Client: My target is a PDC sensor domain-containing protein from Brevibacillus, possibly just one domain of it. The site is mostly loops, with some neighbouring strand and helix residues.

Target sequence: MITSPPELLQSISQAWMEETDELEAVWLNQTNGDFLHSLPPAGIINAKRRPWFAGALQDELYISAPYVSAITKRPCVTISILLKDSDGTPQGILGTDIRCHMI

Starting antibody Fv: VH: EVQLVESGGGLVQPGGSLRLSCAASGFTFSDYAIHWVRQAPGKGLEWVAVVDGRSGGTNYADSVKGRFTISADTSKNTAYLQMNSLRAEDTAVYYCSRSPIFIGDYLDYWGQGTLVTVSS VL: DIQMTQSPSSLSASVGDRVTITCRASQDTDTYPAWYQQKPGKAPKLLIYSDDNLQSGVPSRFSGSRSGTDFTLTISSLQPEDFATYYCQQFDEDTYIFTFGQGTKVEIK

A model of the two together, with the target as the first chain:
């Protein structure tokens, strides 16, 4: 279970997004799917049904097919990874949406 | 406190133009998309258009494409609906509403609505 | 384009009755339907989002459920203040289009 302070998660994610122009969103889920953090704020409480959550939980790395967003008109991809402790026990899912140049 | 306040409704002739405003407050504008949803008298809800508060990206219902333009001014926390080539079937109460831009598939807050009447 | 077929178009029920309203999506999607309540002369109000989550301030007698492309709003014990029209709504993330059902008017008899 991830127990980082909310203020620290906000500071780190905000700095990352400011530093990396292509980063459209960044988030962290507990292994039960609950959002621990999201920037921008997520519209749902639990991500259990999202392909990027189940995919990372099953395969440790999920990369979506590239697609053109119907609203932004830009190519993008979702990447998520399984976070594990030193024993290999799942601890959470880190996810990102990344704007792409050529896909 | 989240608030959305529509303005700019009124009576207009067919073929005319009208601009609606949706003034937003109580939330970070760039975390949300602003929508227009209309309701003709005695009828159901019809989604009209959306503008993403971060990217400025837009989309429209087929019934209004080419005639309506939605936009946002993030410095004023305001979305606009420019309605051109108005028709009688555009007569409705126009509501603005919002959705989260990240995993946002619902409209959580709504304004009071502004009436647009298109009549000779 | 996803169509939402809502039924019934209207119903009459007594205070205390269990009421169900159904929406059927023309295609399966990965997104969750939402439900709205609208009283005469008022703006719609979100009731249910992401399947069965209640919006803040919504009484627990309201619930949502899903079976495939069939979505159901249930009022477990109808109250006088529940006179309203109810709408379901689907989001198509591939086209970024929102679609409402035709509405169900609930009248107390």
């Amino acid at each position: 279970m991830i127990t980082s302070p909310p203020e620290l998660l906000q500071s780190i994610s905000q700095a990352w997004m400011e530093e990396t122009d292509e980063l459209e969103a960044v988030w962290l889920n507990q292994t039960n799917g609950d959002f621990l953090h999201s920037l921008p704020p997520a519209g749902i409480i639990n991500a259990k049904r999202r392909p990027w959550f189940a995919g990372a939980l099953q395969d440790e790395l999920y990369i979506s097919a590239p697609y053109v967003s119907a609203i932004t008109k830009r190519p993008c991809v979702t990447i998520s990874i399984l976070l594990k402790d030193s024993d290999g026990t799942p601890q959470g899912i880190l996810g990102t949406d990344i704007r792409c140049h050529m896909i | 406190e989240v608030q959305l306040v529509e303005s700019g409704g009124g009576l207009v002739q067919p073929g005319g133009s009208l601009r609606l405003s949706c003034a937003a407050s109580g939330f970070t504008f760039s975390d949300y998309a602003i929508h227009w949803v209309r309701q003709a008298p005695g009828k159901g809800l019809e989604w009209v258009a959306v503008v993403d508060g971060r990217s400025g990206g837009t989309n429209y219902a087929d019934s209004v494409k080419g005639r309506f333009t939605i936009s946002a001014d993030t410095s004023k926390n305001t979305a606009y609906l420019q309605m051109n080539s108005l028709r009688a079937e555009d007569t409705a109460v126009y509501y603005c509403s919002r959705s989260p831009i990240f995993i946002g598939d619902y409209l959580d807050y709504w304004g009071q609505g502004t009436l647009v009447t298109v009549s000779s | 384009d996803i169509q939402m077929t809502q039924s019934p178009s209207s119903l009459s029920a007594s205070v205390g009755d269990r009421v169900t309203i159904t929406c059927r999506a023309s295609q399966d999607t990965d997104t969750y339907p939402a439900w709205y309540q609208q009283k005469p002369g008022k703006a719609p109000k979100l009731l249910i989002y992401s399947d069965d989550n209640l919006q803040s301030g919504v009484p627990s007698r309201f619930s949502g459920s899903r079976s495939g492309t069939d979505f159901t709003l249930t009022i477990s014990s109808l109250q006088p203040e529940d006179f309203a029209t109810y709408y379901c709504q689907q989001f198509d993330e591939d086209t970024y289009i929102f679609t409402f059902g035709q509405g169900t008017k609930v009248e107390i008899k």

Consultant: I mark heavy-chain residues H: and light-chain residues L:, leaving target residues unprefixed. Numbering is sequential along each chain. All structures and outcomes here are inferred from computational predictions of the interface, not measured.

Client: What happens with leucine in place of H:Ile103 and histidine in place of H:Tyr106? The isoleucine lies against Phe35 and Ile44, and the tyrosine hydrogen-bonds to the backbone of Gly43.

Consultant: The pair is predicted to improve binding and becomes the baseline, the design we build on. Leucine keeps both hydrophobic partners, while histidine touches Gly43 without the hydrogen bond. H:Phe102 loses contact with Phe35 and Pro41, and L:Arg66 no longer sits near Arg49. Leucine's shape may fit better, but neither replacement can be credited alone.

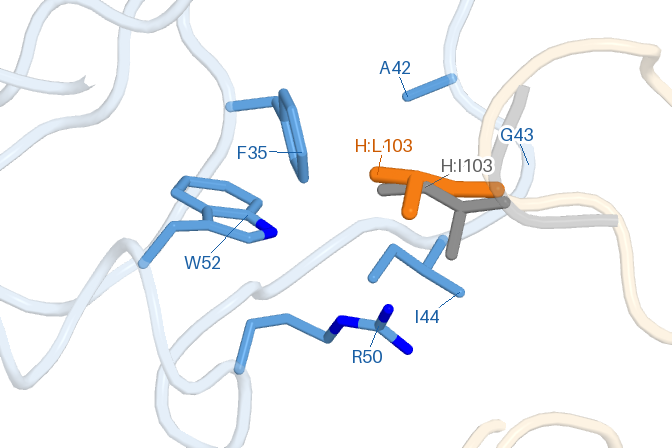
Leucine (orange) in place of H:Ile103 (gray), with target residues including Phe35 and Ile44 in blue. These views use one predicted model apiece and draw its polar contacts as dashes; the text goes by what most predictions agree on, which may be fewer bonds.

Client: How about asparagine in place of H:Thr58, which grazes Ile71, and valine in place of H:Leu103, against Phe35 and Ile44?

Consultant: That mutant underperforms the baseline in silico. Asparagine only brushes Ile71 and Lys73. Valine meets Ala42, Gly43 and Ile44 but gives up Phe35, which H:Phe102 picks up. Valine may be too short to span this hydrophobic patch.

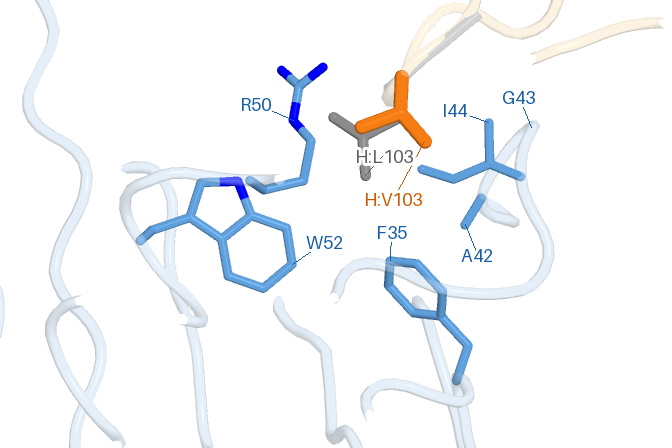
Valine in place of H:Leu103, with the target's Phe35, Ala42, Gly43 and Ile44.

Client: And isoleucine in place of both L:Thr31 and L:Tyr96? The threonine has no stable contact, and the tyrosine rests on Ala70 and Ile71.

Consultant: Predicted binding is weaker. L:Ile96 retains both partners, L:Ile31 skims Arg50, and H:Asp52 settles against Ile71. The contacts do not explain the decline.

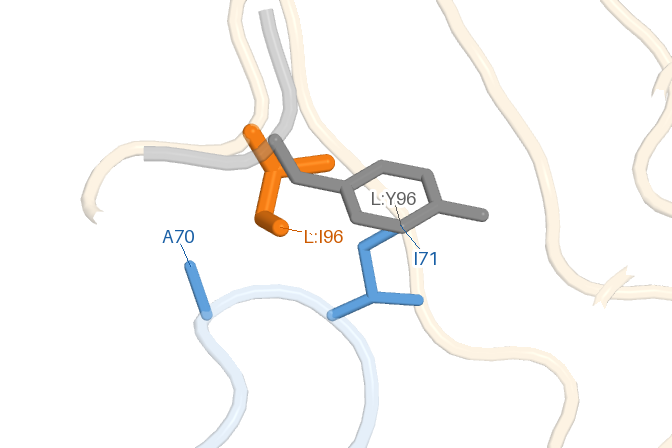
Isoleucine in place of L:Tyr96, with the target's Ala70 and Ile71.

Client: H:Arg54 hydrogen-bonds to the backbone of Glu24 and touches Pro40, while L:Asp51 forms a salt bridge with Arg49. What about histidine in place of H:Arg54 and asparagine in place of L:Asp51?

Consultant: This is expected to be a weaker binder. Histidine finds no lasting partner, and asparagine hardly reaches Arg49. Less reach at one position and no charge at the other probably account for the lost polar links.

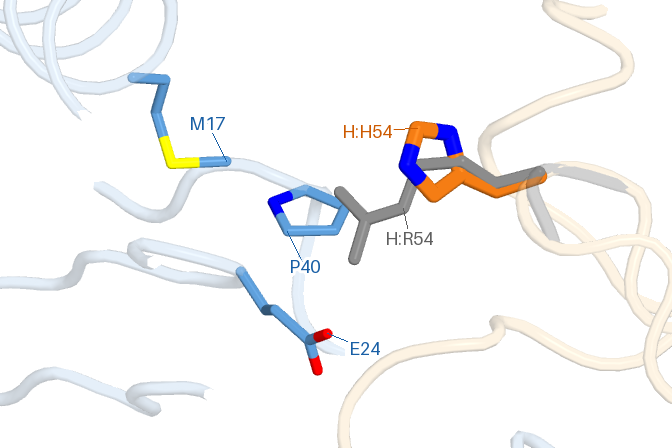
Histidine in place of H:Arg54, with the target's Met17, Glu24 and Pro40.

Client: Consider phenylalanine in place of H:Val50, methionine in place of H:Asn59 and aspartate in place of L:Tyr32. The original heavy-chain residues brush Ile71, and the tyrosine leans on Arg49.

Consultant: The mutant is far inferior by the score. Yet phenylalanine meets Ile71, methionine meets Ala70, and aspartate pairs with Arg49, although L:Arg66 also approaches that positive charge. The contacts alone hardly explain so large a drop; the bulkier residues might disturb the antibody's own packing.

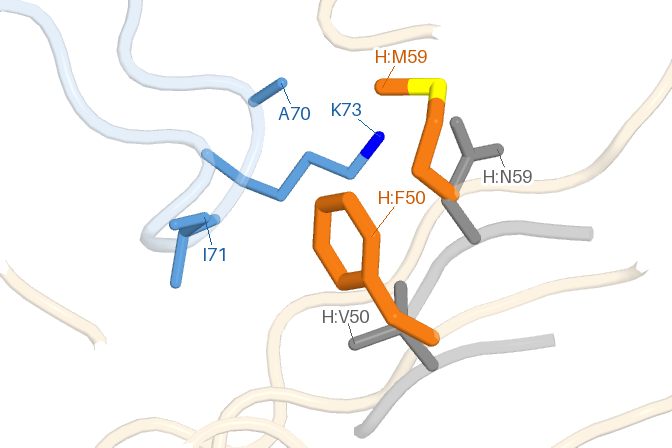
Phenylalanine in place of H:Val50 and methionine in place of H:Asn59, with the target's Ala70, Ile71 and Lys73.

Client: What about tryptophan in place of H:Arg54, threonine in place of H:Leu103 and serine in place of L:Thr31? The arginine contacts Glu24 and Pro40, the leucine Phe35 and Ile44, and L:Thr31 nothing consistently.

Consultant: Predicted binding is much weaker. No reliable bound arrangement emerges, so new contacts cannot be read. Removing arginine's hydrogen bond while putting a small polar residue on a hydrophobic patch is a plausible cause.

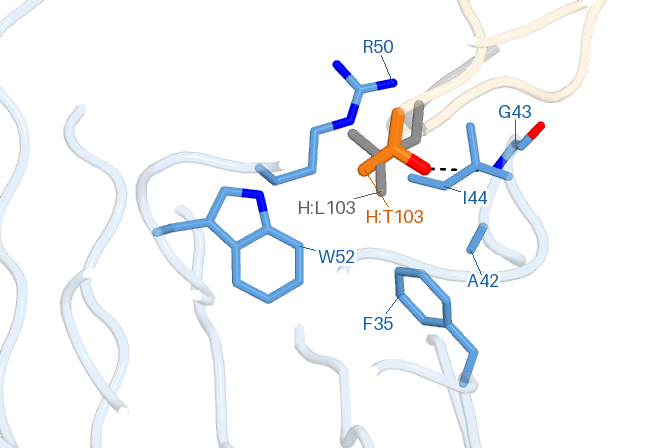
Threonine in place of H:Leu103, with the target's Phe35 and Ile44.

Client: Take arginine in place of H:Ile101, glutamate in place of L:Asp30 and glycine in place of L:Tyr96. The isoleucine touches Pro40, the aspartate has no regular partner, and the tyrosine covers Ala70 and Ile71.

Consultant: Predicted binding is about the same, so the baseline stays. Arginine forms a salt bridge with Glu24 but lies near Arg74, glutamate reaches Pro51, and glycine only grazes Ala70. The H:Arg54 hydrogen bond and L:Asp51 salt bridge disappear, while H:Asp52 gains Ile71 and Thr72. Gains and losses may cancel.

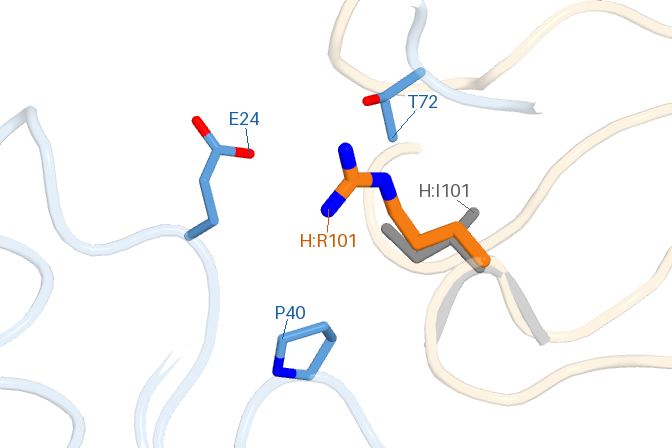
Arginine in place of H:Ile101, with the target's Glu24, Pro40 and Thr72.

Client: What follows from lysine in place of H:Asp31, leucine in place of H:Phe102 and asparagine in place of L:Thr31?

Consultant: H:Asp31 touches Pro41, and L:Thr31 has no fixed partner. H:Phe102 nestles among Ala25, Trp27, Pro40 and Ala42, with a backbone-to-backbone hydrogen bond to Gly43. The replacements are predicted to impair binding severely, and the antibody cannot be placed with confidence. Leucine may fail to fill the ring's space, though the other changes could contribute.

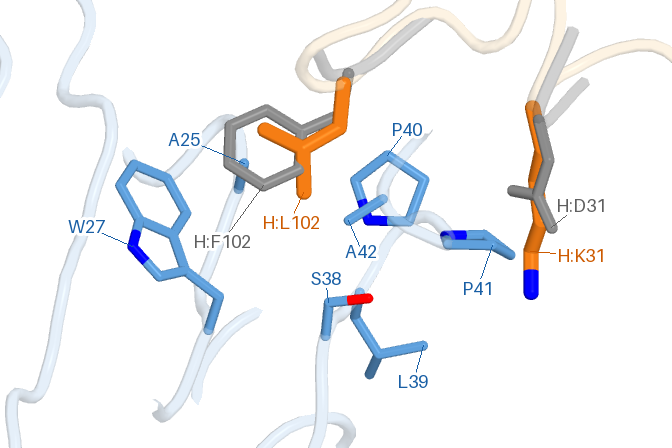
Leucine in place of H:Phe102 and lysine in place of H:Asp31, with the target's Ala25, Trp27, Pro40 and Pro41.

Client: And glutamate in place of H:Asp52 with lysine in place of H:Gly57? Both originals lightly touch Ile71, and the aspartate also Thr72.

Consultant: This mutant is inferior by the score. Glutamate forms a salt bridge with Lys73, which the new lysine also contacts. Despite added packing on Ile71, H:Arg54 loses its Glu24 bond, H:Ile101 leaves Pro40, and L:Tyr96 leaves Ala70. The longer side chains seem to shift the interface at the expense of existing contacts.

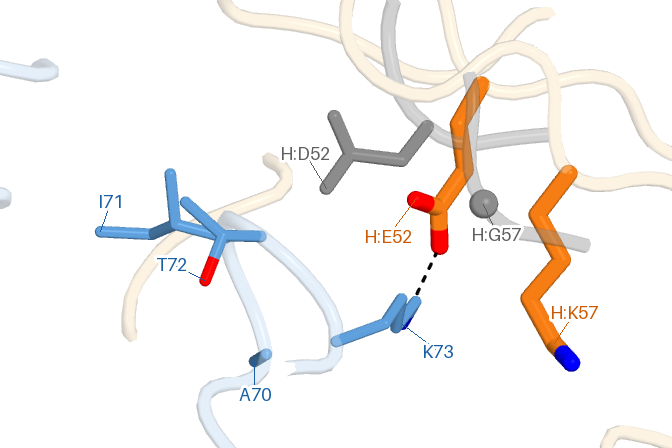
Glutamate in place of H:Asp52 and lysine in place of H:Gly57, with the target's Ile71, Thr72 and Lys73.

Client: Suppose we have tryptophan in place of H:Ile101, tyrosine in place of H:Phe102 and asparagine in place of H:His106. The originals sit on Pro40, the Trp27 patch and Gly43, respectively.

Consultant: It underperforms by a wide margin in silico. Both aromatics keep their predecessors' contacts, and asparagine hydrogen-bonds to the Gly43 backbone. However, Arg49 loses its salt bridge with L:Asp51 and has L:Arg66 nearby. Extra bulk or a buried hydroxyl might also be costly, but the causes cannot be separated.

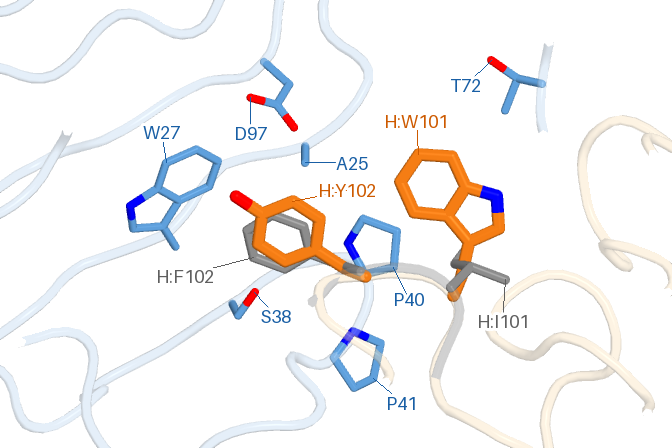
Tyrosine in place of H:Phe102 and tryptophan in place of H:Ile101, with the target's Ala25, Trp27 and Pro40.

Client: How does histidine in place of H:Leu103 fare with glutamate in place of L:Asp51? The leucine contacts Phe35 and Ile44, and the aspartate pairs with Arg49.

Consultant: They are predicted to impair binding. Histidine lies against Ile44, Arg50 and Trp52 and hydrogen-bonds to Arg50, but leaves Phe35. Glutamate scarcely touches Arg49, and H:Arg54 loses its Glu24 bond. Keeping the charge apparently does not preserve a salt bridge when the geometry changes.

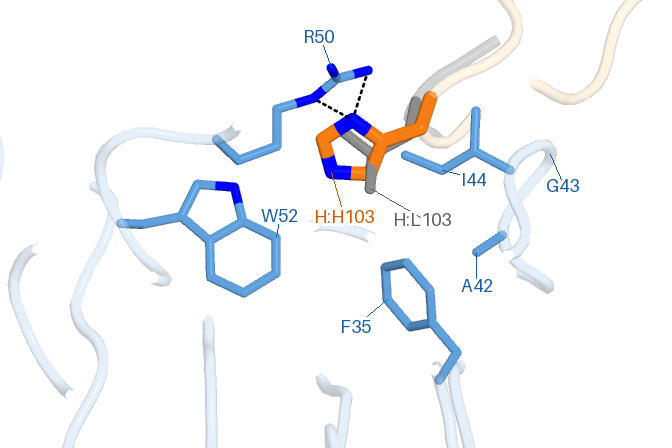
Histidine in place of H:Leu103, with the target's Phe35, Ile44, Arg50 and Trp52.

Client: What about tyrosine in place of L:Asp30, glycine in place of L:Tyr32 and lysine in place of L:Asp94? L:Asp30 has no stable contact, L:Tyr32 rests on Arg49, and L:Asp94 grazes Ala70.

Consultant: This mutant outperforms the baseline in silico, and all three replacements carry forward. L:Tyr30 lies against Pro51 and makes a backbone hydrogen bond with Arg49. Glycine has no lasting contact, lysine only grazes Ala70, and L:Arg66 is again near Arg49. Aromatic rings pack well on proline, so the new tyrosine is a plausible contributor, though its effect is not isolated.

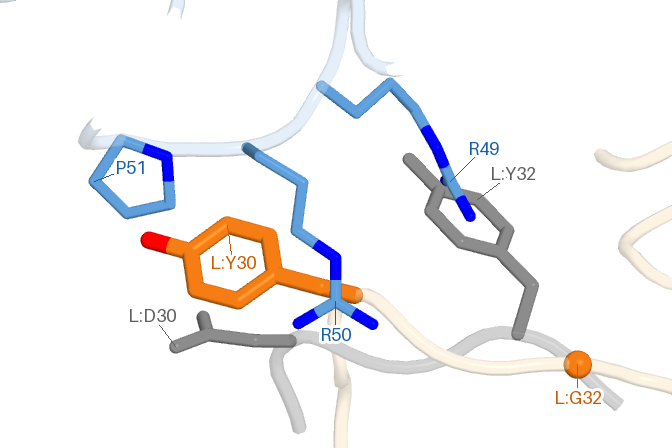
Tyrosine in place of L:Asp30 and glycine in place of L:Tyr32, with the target's Arg49, Arg50 and Pro51.

Client: From that baseline, what about alanine in place of H:Ile101, on Pro40, and serine in place of H:His106, on Gly43?

Consultant: A weaker binder is expected. Neither small side chain keeps hold of the target, suggesting that these positions need enough size to reach its loop.

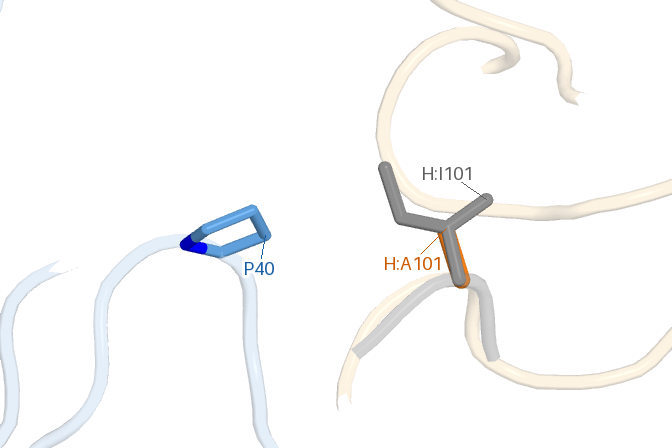
Alanine in place of H:Ile101, with the target's Pro40.

Client: And valine in place of H:Asn59 with tyrosine in place of H:Gly104? The originals just brush Ile71 and Gly43, respectively.

Consultant: Predicted binding is far weaker, with no dependable placement of the antibody. Glycine may permit a tight turn or close approach that a ring obstructs, although valine may share the blame.

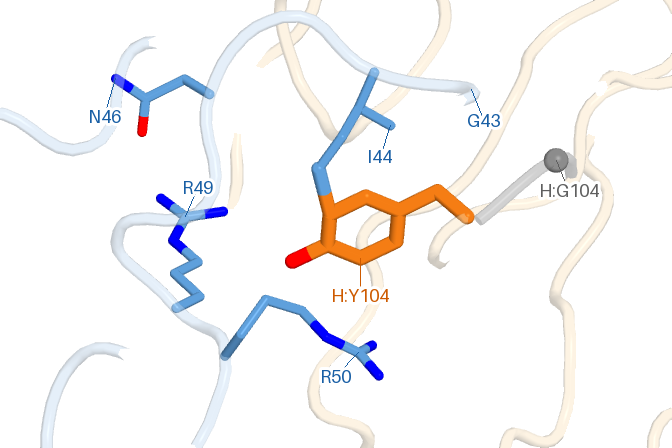
Tyrosine in place of H:Gly104, with the target's Gly43, Ile44 and Arg49.

Client: What happens with phenylalanine in place of H:Asp31, on Pro41, and arginine in place of H:His106, on Gly43?

Consultant: The mutant is roughly level by the score, so the baseline stands. Phenylalanine spreads over Leu39, Pro40 and Pro41, and arginine hydrogen-bonds to the Gly43 backbone. These positions seem tolerant, but the added contacts bring no evident advantage.

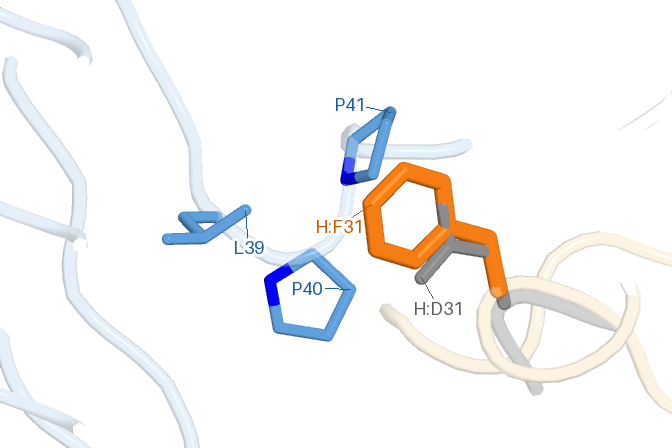
Phenylalanine in place of H:Asp31, with the target's Leu39, Pro40 and Pro41.

Client: Consider serine in place of H:Asp31, asparagine in place of H:Asp52 and threonine in place of H:Gly104. H:Asp31 contacts Pro41, H:Asp52 skims Ile71 and Thr72, and the glycine grazes Gly43.

Consultant: This is expected to be a much weaker binder, and its position is too uncertain to assign contacts. Both mutants lacking H:Gly104 fare this way, hinting that a side chain is unwelcome there, though each carries other replacements.

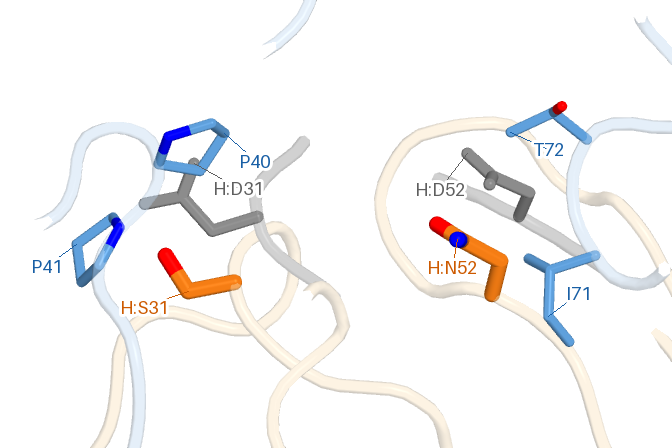
Serine in place of H:Asp31 and asparagine in place of H:Asp52, with the target's Pro40, Pro41, Ile71 and Thr72.

Client: Which design comes out best overall?

Consultant: The one carrying H:Leu103, H:His106, L:Tyr30, L:Gly32 and L:Lys94. Its predicted binding is far stronger than the starting antibody's, and its interface is modelled with confidence.

Final sequence: VH: EVQLVESGGGLVQPGGSLRLSCAASGFTFSDYAIHWVRQAPGKGLEWVAVVDGRSGGTNYADSVKGRFTISADTSKNTAYLQMNSLRAEDTAVYYCSRSPIFLGDHLDYWGQGTLVTVSS VL: DIQMTQSPSSLSASVGDRVTITCRASQDTYTGPAWYQQKPGKAPKLLIYSDDNLQSGVPSRFSGSRSGTDFTLTISSLQPEDFATYYCQQFDEKTYIFTFGQGTKVEIK

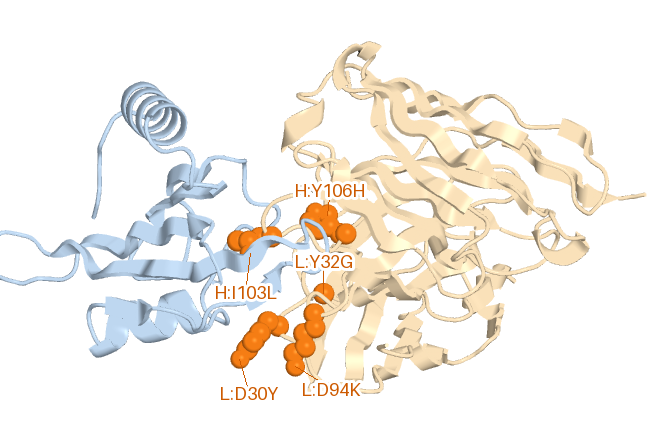
The final complex, with the target pale blue, the binder pale orange and side chains that differ from the start as orange spheres.

Client: So what does this target want from a binder?

Consultant: The predictions favor a hydrophobic heavy-chain CDR3 loop along Pro40 to Ile44. H:Phe102 sits by Trp27 and bonds to Gly43 through its backbone, H:Leu103 spans Phe35 and Ile44, and H:Gly104 stays small. Side chains as substantial as H:Ile101 and H:His106 reach Pro40 and Gly43.

Around that core, they favor polar links from H:Arg54 to the Glu24 backbone, L:Asp51 to Arg49 and the unvaried L:Glu93 to Arg50, plus aromatic packing by L:Tyr30 on Pro51 and L:Tyr96 on Ala70 and Ile71.

They disfavor replacing H:Phe102 or H:Gly104, putting shorter or polar residues in place of H:Leu103, and adding salt bridges at the cost of existing contacts. Since every mutant combines replacements, each single-position preference remains an inference.